The target was a MerR family transcriptional regulator from Alphaproteobacteria.

Target sequence: MQIGELSRRCGVSARMLRYYERQGLLRPDRTPAGYRQYHRADVVAVRRIVRLNRAGLTLTMIKRLLPCAHPTGAGFSPCPEFTDGVRRQLAEIDQRIAALTDSRRLLRSYLAEAETVPRAATRP

Starting binder: REEPEDEMRYFAMLQSNRLDFIAEDLAKGRIDRRKFERKLREMKEYMRRFYPEAVRKYGFKDEEEAERLFRRYLSKFAKDKALAARLLR

Predicted starting complex, target first:
């Protein structure tokens, strides 16, 4: 099937499907004319990616988890890559939270300084 | 060129991603050499459990056919060909 049919079957725009390919989540065949060719395995794959993404997982996380997926598509079989990937993602999220917390604190201090020494002499 | 080959092609693409992550983790110091070697062994074991399931679910003739197709597609998709060759031994 071509990208338009995959898009209709999965409820995912063709632009998003090309984005999934660029991220390494899909790797369609090419016809002799060079057009992308998709198969039933790609329908199952896209539906799983969408489900996981809607559950709050990033595409990077999904890419790390999919190799550990049960072949029948029922769920994730525990594998060390799954556990390690989740731990790494959580650590990255914690680091981003810490950085954002620092940025918020700094901006609040700048705002507090500006409000105590007003430039336009609006202070009493 | 039926569903079995398309399913194996996609499975091999997924395993190539897994292999890329293991190599990246070693290169960036996230895992040491001992953990790297362990992850390769675990990946081999995971694939060996997959082949009989692939025969039952996708209708491959036997595990040898399933493994031959996996080897072909993994070799095609893997960025590090030498590492893929190690995995397939």
């Amino acid at each position: 099937m071509q990208i338009g049919e995959l898009s209709r079957r999965c409820g995912v725009s063709a632009r998003m499907l090309r984005y999934y390919e660029r991220q390494g989540l899909l790797r369609p065949d090419r016809t002799p004319a060079g057009y992308r060719q998709y198969h039933r395995a790609d329908v199952v794959a896209v539906r799983r990616i969408v489900r996981l993404n809607r559950a709050g997982l990033t595409l990077t996380m999904i890419k790390r988890l999919l190799p550990c997926a049960h072949p029948t598509g029922a769920g994730f079989s525990p594998c060390p890559e799954f556990t390690d990937g989740v731990r790494r993602q959580l650590a990255e999220i914690d680091q981003r939270i810490a950085a954002l917390t620092d940025s918020r604190r700094l901006l609040r201090s700048y705002l507090a300084e500006a409000e105590t020494v007003p430039r336009a002499a609006t202070r009493p | 060129r039926e569903e079995p080959e398309d399913e194996m092609r996609y499975f091999a693409m997924l395993q190539s991603n897994r292999l890329d992550f293991i190599a990246e983790d070693l290169a960036k110091g996230r895992i040491d050499r001992r953990k790297f070697e362990r992850k390769l062994r675990e990946m081999k074991e995971y694939m060996r459990r997959f082949y009989p399931e692939a025969v039952r679910k996708y209708g491959f003739k036997d595990e040898e056919e399933a493994e031959r197709l996996f080897r072909r597609y993994l070799s095609k998709f893997a960025k590090d060909k030498a590492l893929a060759a190690r995995l397939l031994r």

Every structure and effect described here was computed, and none has been confirmed by experiment.

The first step was Glu7Asp + Leu14Gly + Phe77Val, and against the starting binder, our initial working design, the predicted outcome was a large loss. On the binder's first helix, Glu7 had rested against target Ala41 and Leu14 against target Leu66 and Pro67, while Phe77 on the third helix lay against target Arg27. The variant could not be placed reliably, so its contacts were unknown. All three swaps shortened a packing side chain, and glycine also tends to destabilize a helix, so either effect could have contributed.

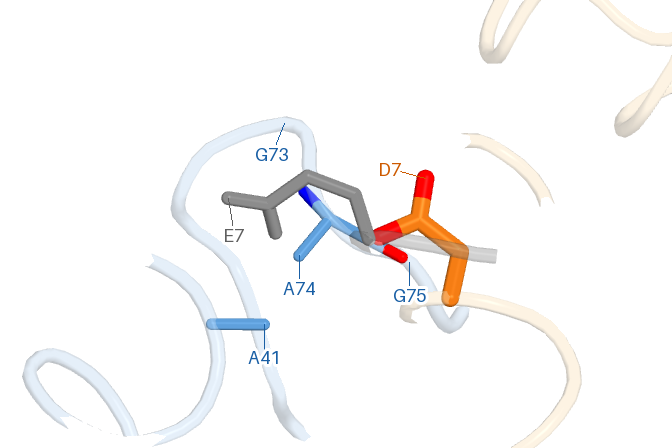
Glu7Asp is shown with target Ala41, Gly73, Ala74 and Gly75, with the old side chain gray, the new one orange and target residues blue. The close-ups each come from a single predicted structure, whose polar contacts are dashed; some don't hold up in repeat predictions, and the text doesn't count them.

The effect of Arg9Lys + Gln15Leu + Asn17Gln on modelled binding was a steep reduction, and the working design stayed. These first-helix residues had hydrogen-bonded to the target's backbone: Arg9 at Arg27, Gln15 at Pro67 and Asn17 at Gly24. Arg9 also formed a salt bridge with target Asp29. No dependable pose emerged, but leucine has no side-chain donor, and even conservative swaps to lysine and glutamine change the reach and geometry on which such bonds depend.

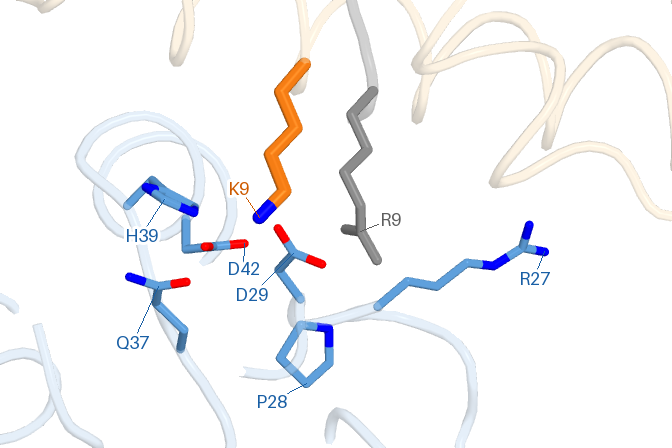
Arg9Lys is shown with target Arg27, Pro28, Asp29, Gln37, His39 and Asp42.

The Phe21Gln + Arg30Glu variant was predicted to be a weaker binder than the working design and was dropped. Phe21, farther along the first helix, had lain against target Lys63 and Arg64, whose long aliphatic stems suit an aromatic ring. Gln21 reached only Arg64. In the following loop, Glu30 removed a positive charge near target Arg64 but found no stable partner. That relief should have helped, so I suspected the missing ring, although the pair could not be separated.

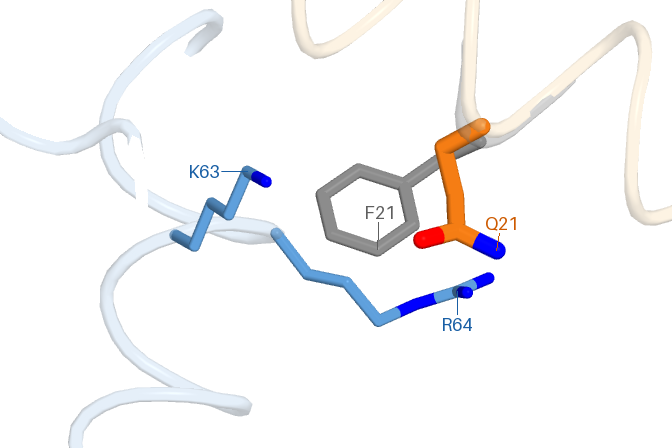
Phe21Gln is shown with target Lys63 and Arg64.

Next, Gln15Met + Asp20Glu + Phe21Leu came out far worse than the working design in predicted binding and was discarded. The model gave no trustworthy arrangement to inspect. Binder Asp20 had made no consistent contact, which left two likelier causes: methionine could not replace the bond from Gln15 to the backbone of target Pro67, and leucine offered less surface to target Lys63 and Arg64.

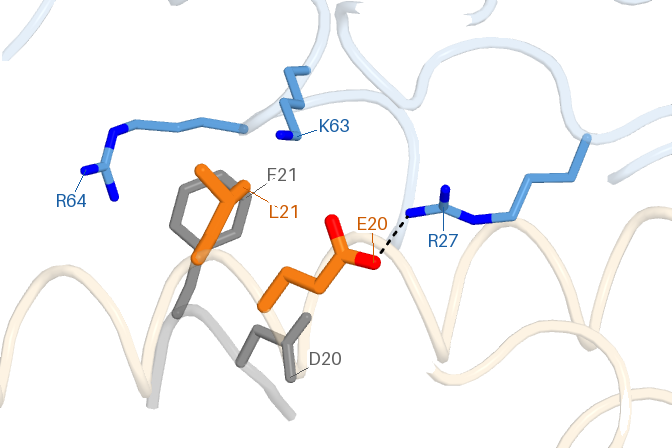
Phe21Leu and Asp20Glu are shown with target Arg27, Lys63 and Arg64.

When Glu7Phe + Gln15His + Phe21Leu was introduced into the working design, predicted binding weakened sharply, and the swaps were not kept. Phe7 still met target Ala41, and Leu21 still met target Lys63 and Arg64. His15, however, only leaned on target Pro67 without hydrogen-bonding to it. On the binder's second helix, Tyr46 lost its bond to the backbone of target Ala69, while Tyr58 gained contacts with target Pro71 and Thr72. Those additions apparently did not repay the lost backbone bonds.

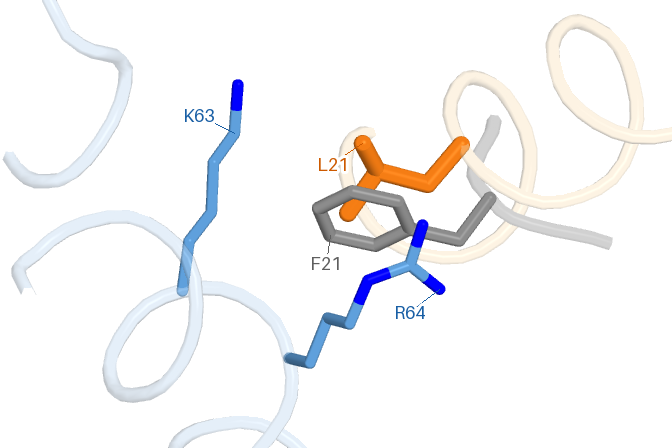
Phe21Leu is shown with target Lys63 and Arg64.

For Phe21Leu + Phe77Tyr, the computed outcome was a loss, leaving the working design unchanged. Both new side chains kept their predecessors' partners: target Lys63 and Arg64 for Leu21, and target Arg27 for Tyr77. The differences lay elsewhere, as binder Arg9 lost its salt bridge to target Asp29 and binder Arg18 lost its own to target Glu81. The binder may have settled differently, but the local contacts did not explain the result.

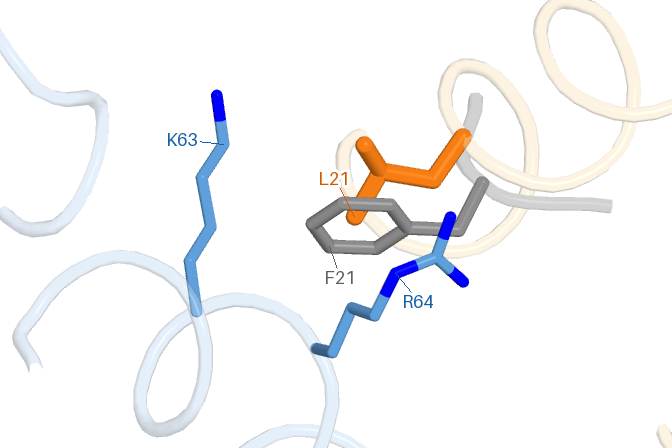
Phe21Leu is shown with target Lys63 and Arg64.

Glu3Ser + Glu7Lys brought a large reduction in predicted binding and was set aside. Ser3, at the start of the first helix, gave up the salt bridge from Glu3 to target Arg40, and Lys7 only grazed target Ala41. Binder Glu2 picked up Ala41, Tyr58 packed against target Pro71, and Tyr46 exchanged its bond to target Ala69 for contact with Ser77. Removing two acids and adding a base near target Arg40 plausibly made a poor electrostatic match.

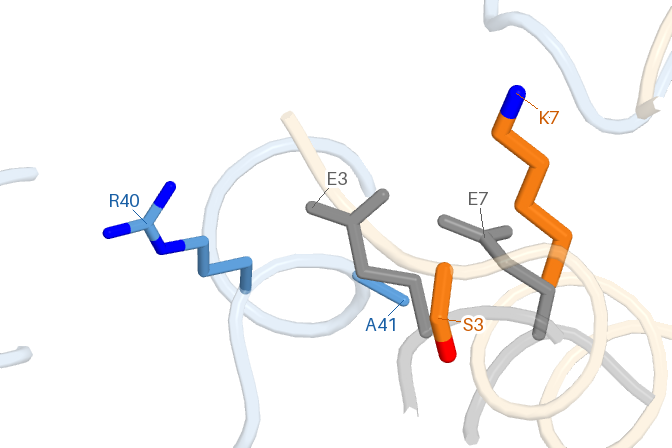
Glu7Lys and Glu3Ser are shown with target Arg40 and Ala41.

The Leu14Val + Asn17Phe + Asp25Gln variant was a much weaker binder by prediction, so the working design stood. Its position on the target was unresolved. Valine is shorter than leucine and less comfortable in a helix, so it may have fitted target Leu66 and Pro67 poorly. Phenylalanine could not reproduce the bond from Asn17 to the backbone of target Gly24, and neutral glutamine could not form the salt bridge that Asp25 had made with target Arg64.

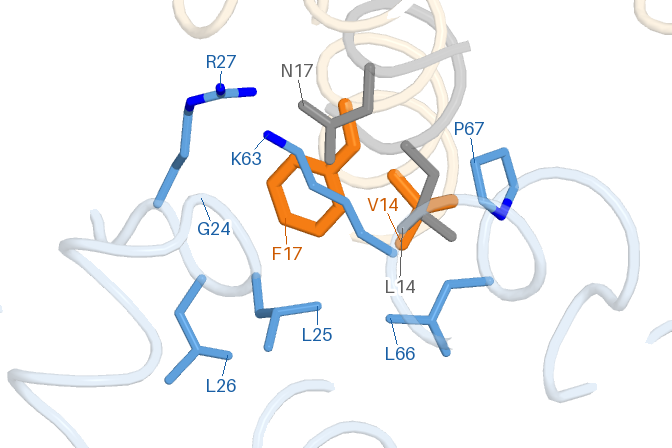
Asn17Phe and Leu14Val are shown with target Gly24, Leu25, Leu26, Arg27, Lys63, Leu66 and Pro67.

Set beside the working design, Arg9Gln + Glu53Val + Lys57Glu was computed to bind worse and went no further. Gln9 hydrogen-bonded to target Asp29 but lacked both the salt bridge and the bond to the backbone of target Arg27. On the second helix, Val53 found target Phe76, whereas Glu57 abandoned the bond and packing that Lys57 had made with target Thr72 and merely brushed Gly73 and Ala74. The new hydrophobic contact seemed too little to offset those polar losses.

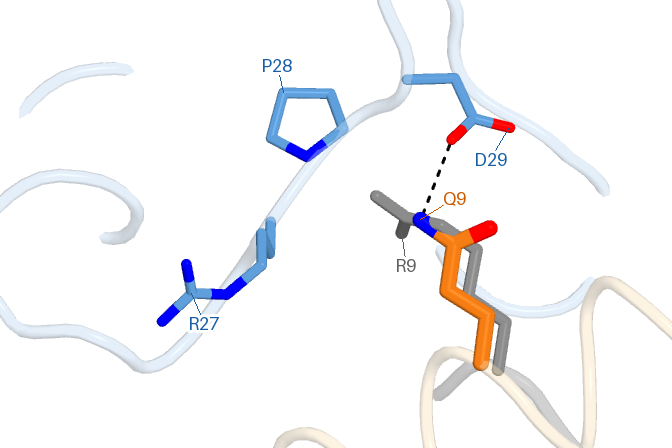
Arg9Gln is shown with target Arg27, Pro28 and Asp29.

Introducing Asp25Glu + Glu42Asp left predicted binding essentially unchanged, and the working design was retained. Glu25 did not keep the salt bridge to target Arg64, and binder Phe21 slipped off target Lys63. Asp42 on the second helix, like the glutamate before it, scarcely reached target Pro80. I took this to mean that neither the salt bridge nor the Lys63 contact was indispensable.

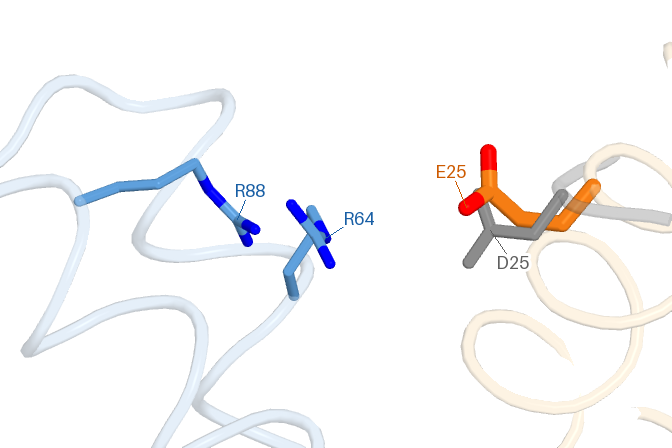
Asp25Glu is shown with target Arg64 and Arg88.

The predicted outcome for Met13Phe + Glu42Phe was a gain, and this variant became the working design. Met13 on the first helix had touched only target Arg27, but Phe13 spread across the target loop from Gly24 through Arg27. Phe42 replaced a barely engaged acid with a ring against target Cys79. Binder Tyr10 also gained packing on target Leu26, and Tyr46 on target Ser77, although Arg9 now sat near the like charge of target Arg27. Both rings probably helped by covering underused surface, but neither was tested alone.

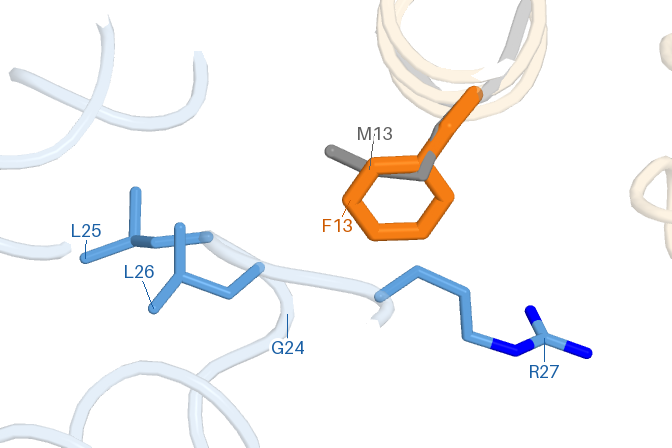
Met13Phe is shown with target Gly24, Leu25, Leu26 and Arg27.

Judged against this new working design, the computed effect of Tyr10Ile + Tyr58Ser was a severe reduction, and neither swap was kept. Tyr10 had packed against target Leu26 and Ala45 while hydrogen-bonding to the backbone of Leu25, and Tyr58 had bonded to the backbone of target Pro71. The variant had no convincing pose. Isoleucine lacks the hydroxyl and serine lacks the reach, and both gave up a broad ring.

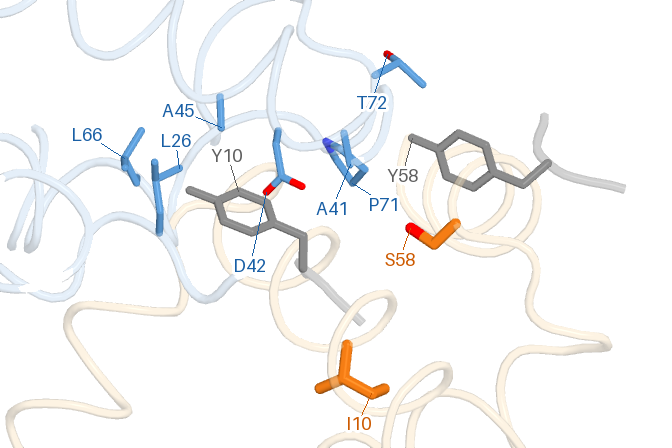
Tyr10Ile and Tyr58Ser are overlaid on the earlier design's pose with target Leu26, Ala41, Asp42, Ala45, Leu66, Pro71 and Thr72.

The Phe21Leu + Phe42Ile variant was expected to bind more weakly than the working design, which therefore stayed. Leu21 held only target Arg64, and Ile42 lost the contact with target Cys79. Binder Arg9 no longer sat close to target Arg27, but that relief was evidently insufficient. The smaller side chains remained hydrophobic, which suggested that size and shape mattered at one or both sites.

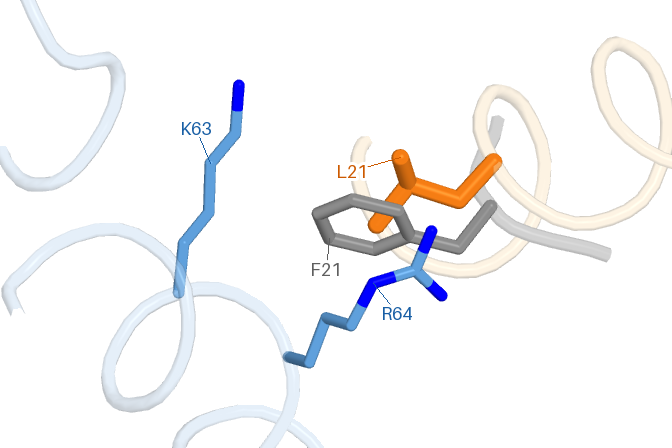
Phe21Leu is shown with target Lys63 and Arg64.

Glu3Tyr + Ile22Pro fared far worse than the working design in the prediction and was rejected. By now binder Glu3 had no steady partner, and Ile22 only skimmed target Glu81, so direct contacts explained little, and the variant could not be positioned with confidence. Proline lacks a backbone amide hydrogen and may have distorted the first helix right beside Phe21.

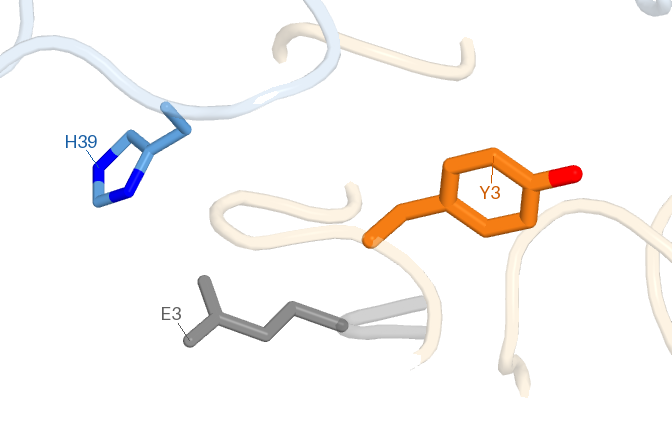
Glu3Tyr is overlaid on the earlier design's pose with target His39.

With Glu7Ile + Arg18Glu + Glu53Asp introduced, modelled binding weakened greatly, and the working design was again retained. Glu18 still packed against target Pro67, but it lost the backbone bond that Arg18 had made there and put a negative charge near target Glu81. Ile7 met target Pro71 instead of Ala41, Asp53 barely reached target His70, and binder Arg30 was no longer near target Arg64. The charge reversal at position 18 looked the most likely cause.

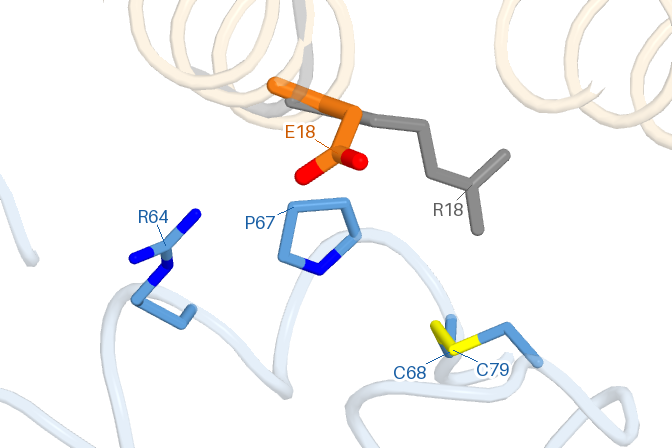
Arg18Glu is shown with target Arg64, Pro67, Cys68 and Cys79.

For Asp6Asn + Arg30Gln + Tyr58Phe, the predicted outcome was a gain, and all three swaps entered the working design. Asn6 on the first helix kept the hydrogen bond and packing with target His39 while removing a negative charge near target Asp29. Gln30 made no lasting contact but removed the positive charge beside target Arg64. Phe58 traded a bond to the backbone of target Pro71 for packing against that residue. Relief of repulsion was a reasonable explanation, though no single swap could be credited.

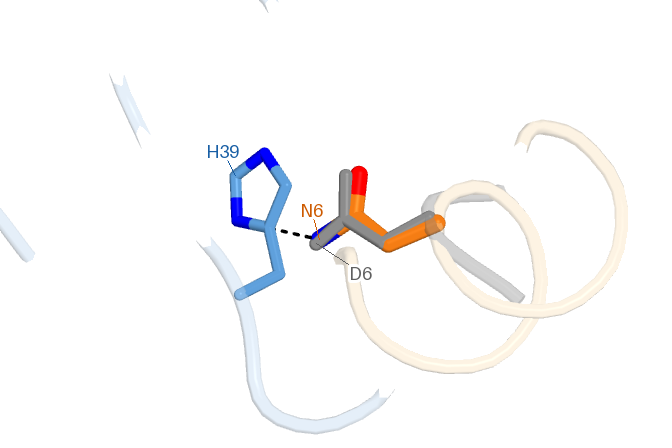
Asp6Asn is shown with target His39.

That variant was the best of the run, carrying Asp6Asn + Met13Phe + Arg30Gln + Glu42Phe + Tyr58Phe. It had a confidently modelled interface and was predicted to bind better than the starting binder.

Final binder: REEPENEMRYFAFLQSNRLDFIAEDLAKGQIDRRKFERKLRFMKEYMRRFYPEAVRKFGFKDEEEAERLFRRYLSKFAKDKALAARLLR

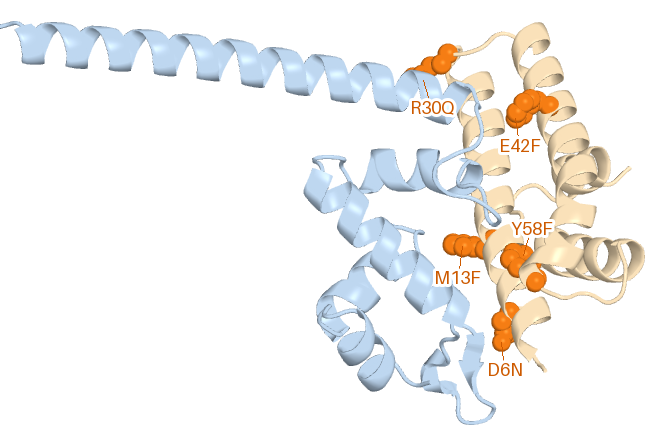
The whole final complex is shown with the target pale blue, the binder pale orange and the side chains that differ from the start as orange spheres.

The predictions favored a first helix that combined broad packing with hydrogen bonds to the target's backbone. Binder Tyr10 and Phe13 covered the target's Gly24 to Arg27 loop, Leu14 met target Leu66 and Pro67, and Phe21 lay on target Lys63 and Arg64. Between them, Arg9, Tyr10, Gln15 and Asn17 supplied the backbone bonds, and positively charged Arg18 suited the region near target Pro67 and Glu81. From the other helices, the favored design presented rings: Phe42 to target Cys79, Phe58 to target Pro71 and Phe77 to target Arg27, with Lys57 resting on target Thr72. At the edges, it had neutral amides at binder positions 6 and 30, where like charges had faced the target.

Because swaps always came in groups, the cautions also rested on inference. The predictions disfavored shrinking the packing side chains, replacing the backbone-bonding residues of the first helix, putting glycine or proline into that helix, and placing an acid near target Glu81 or a base near target Arg40.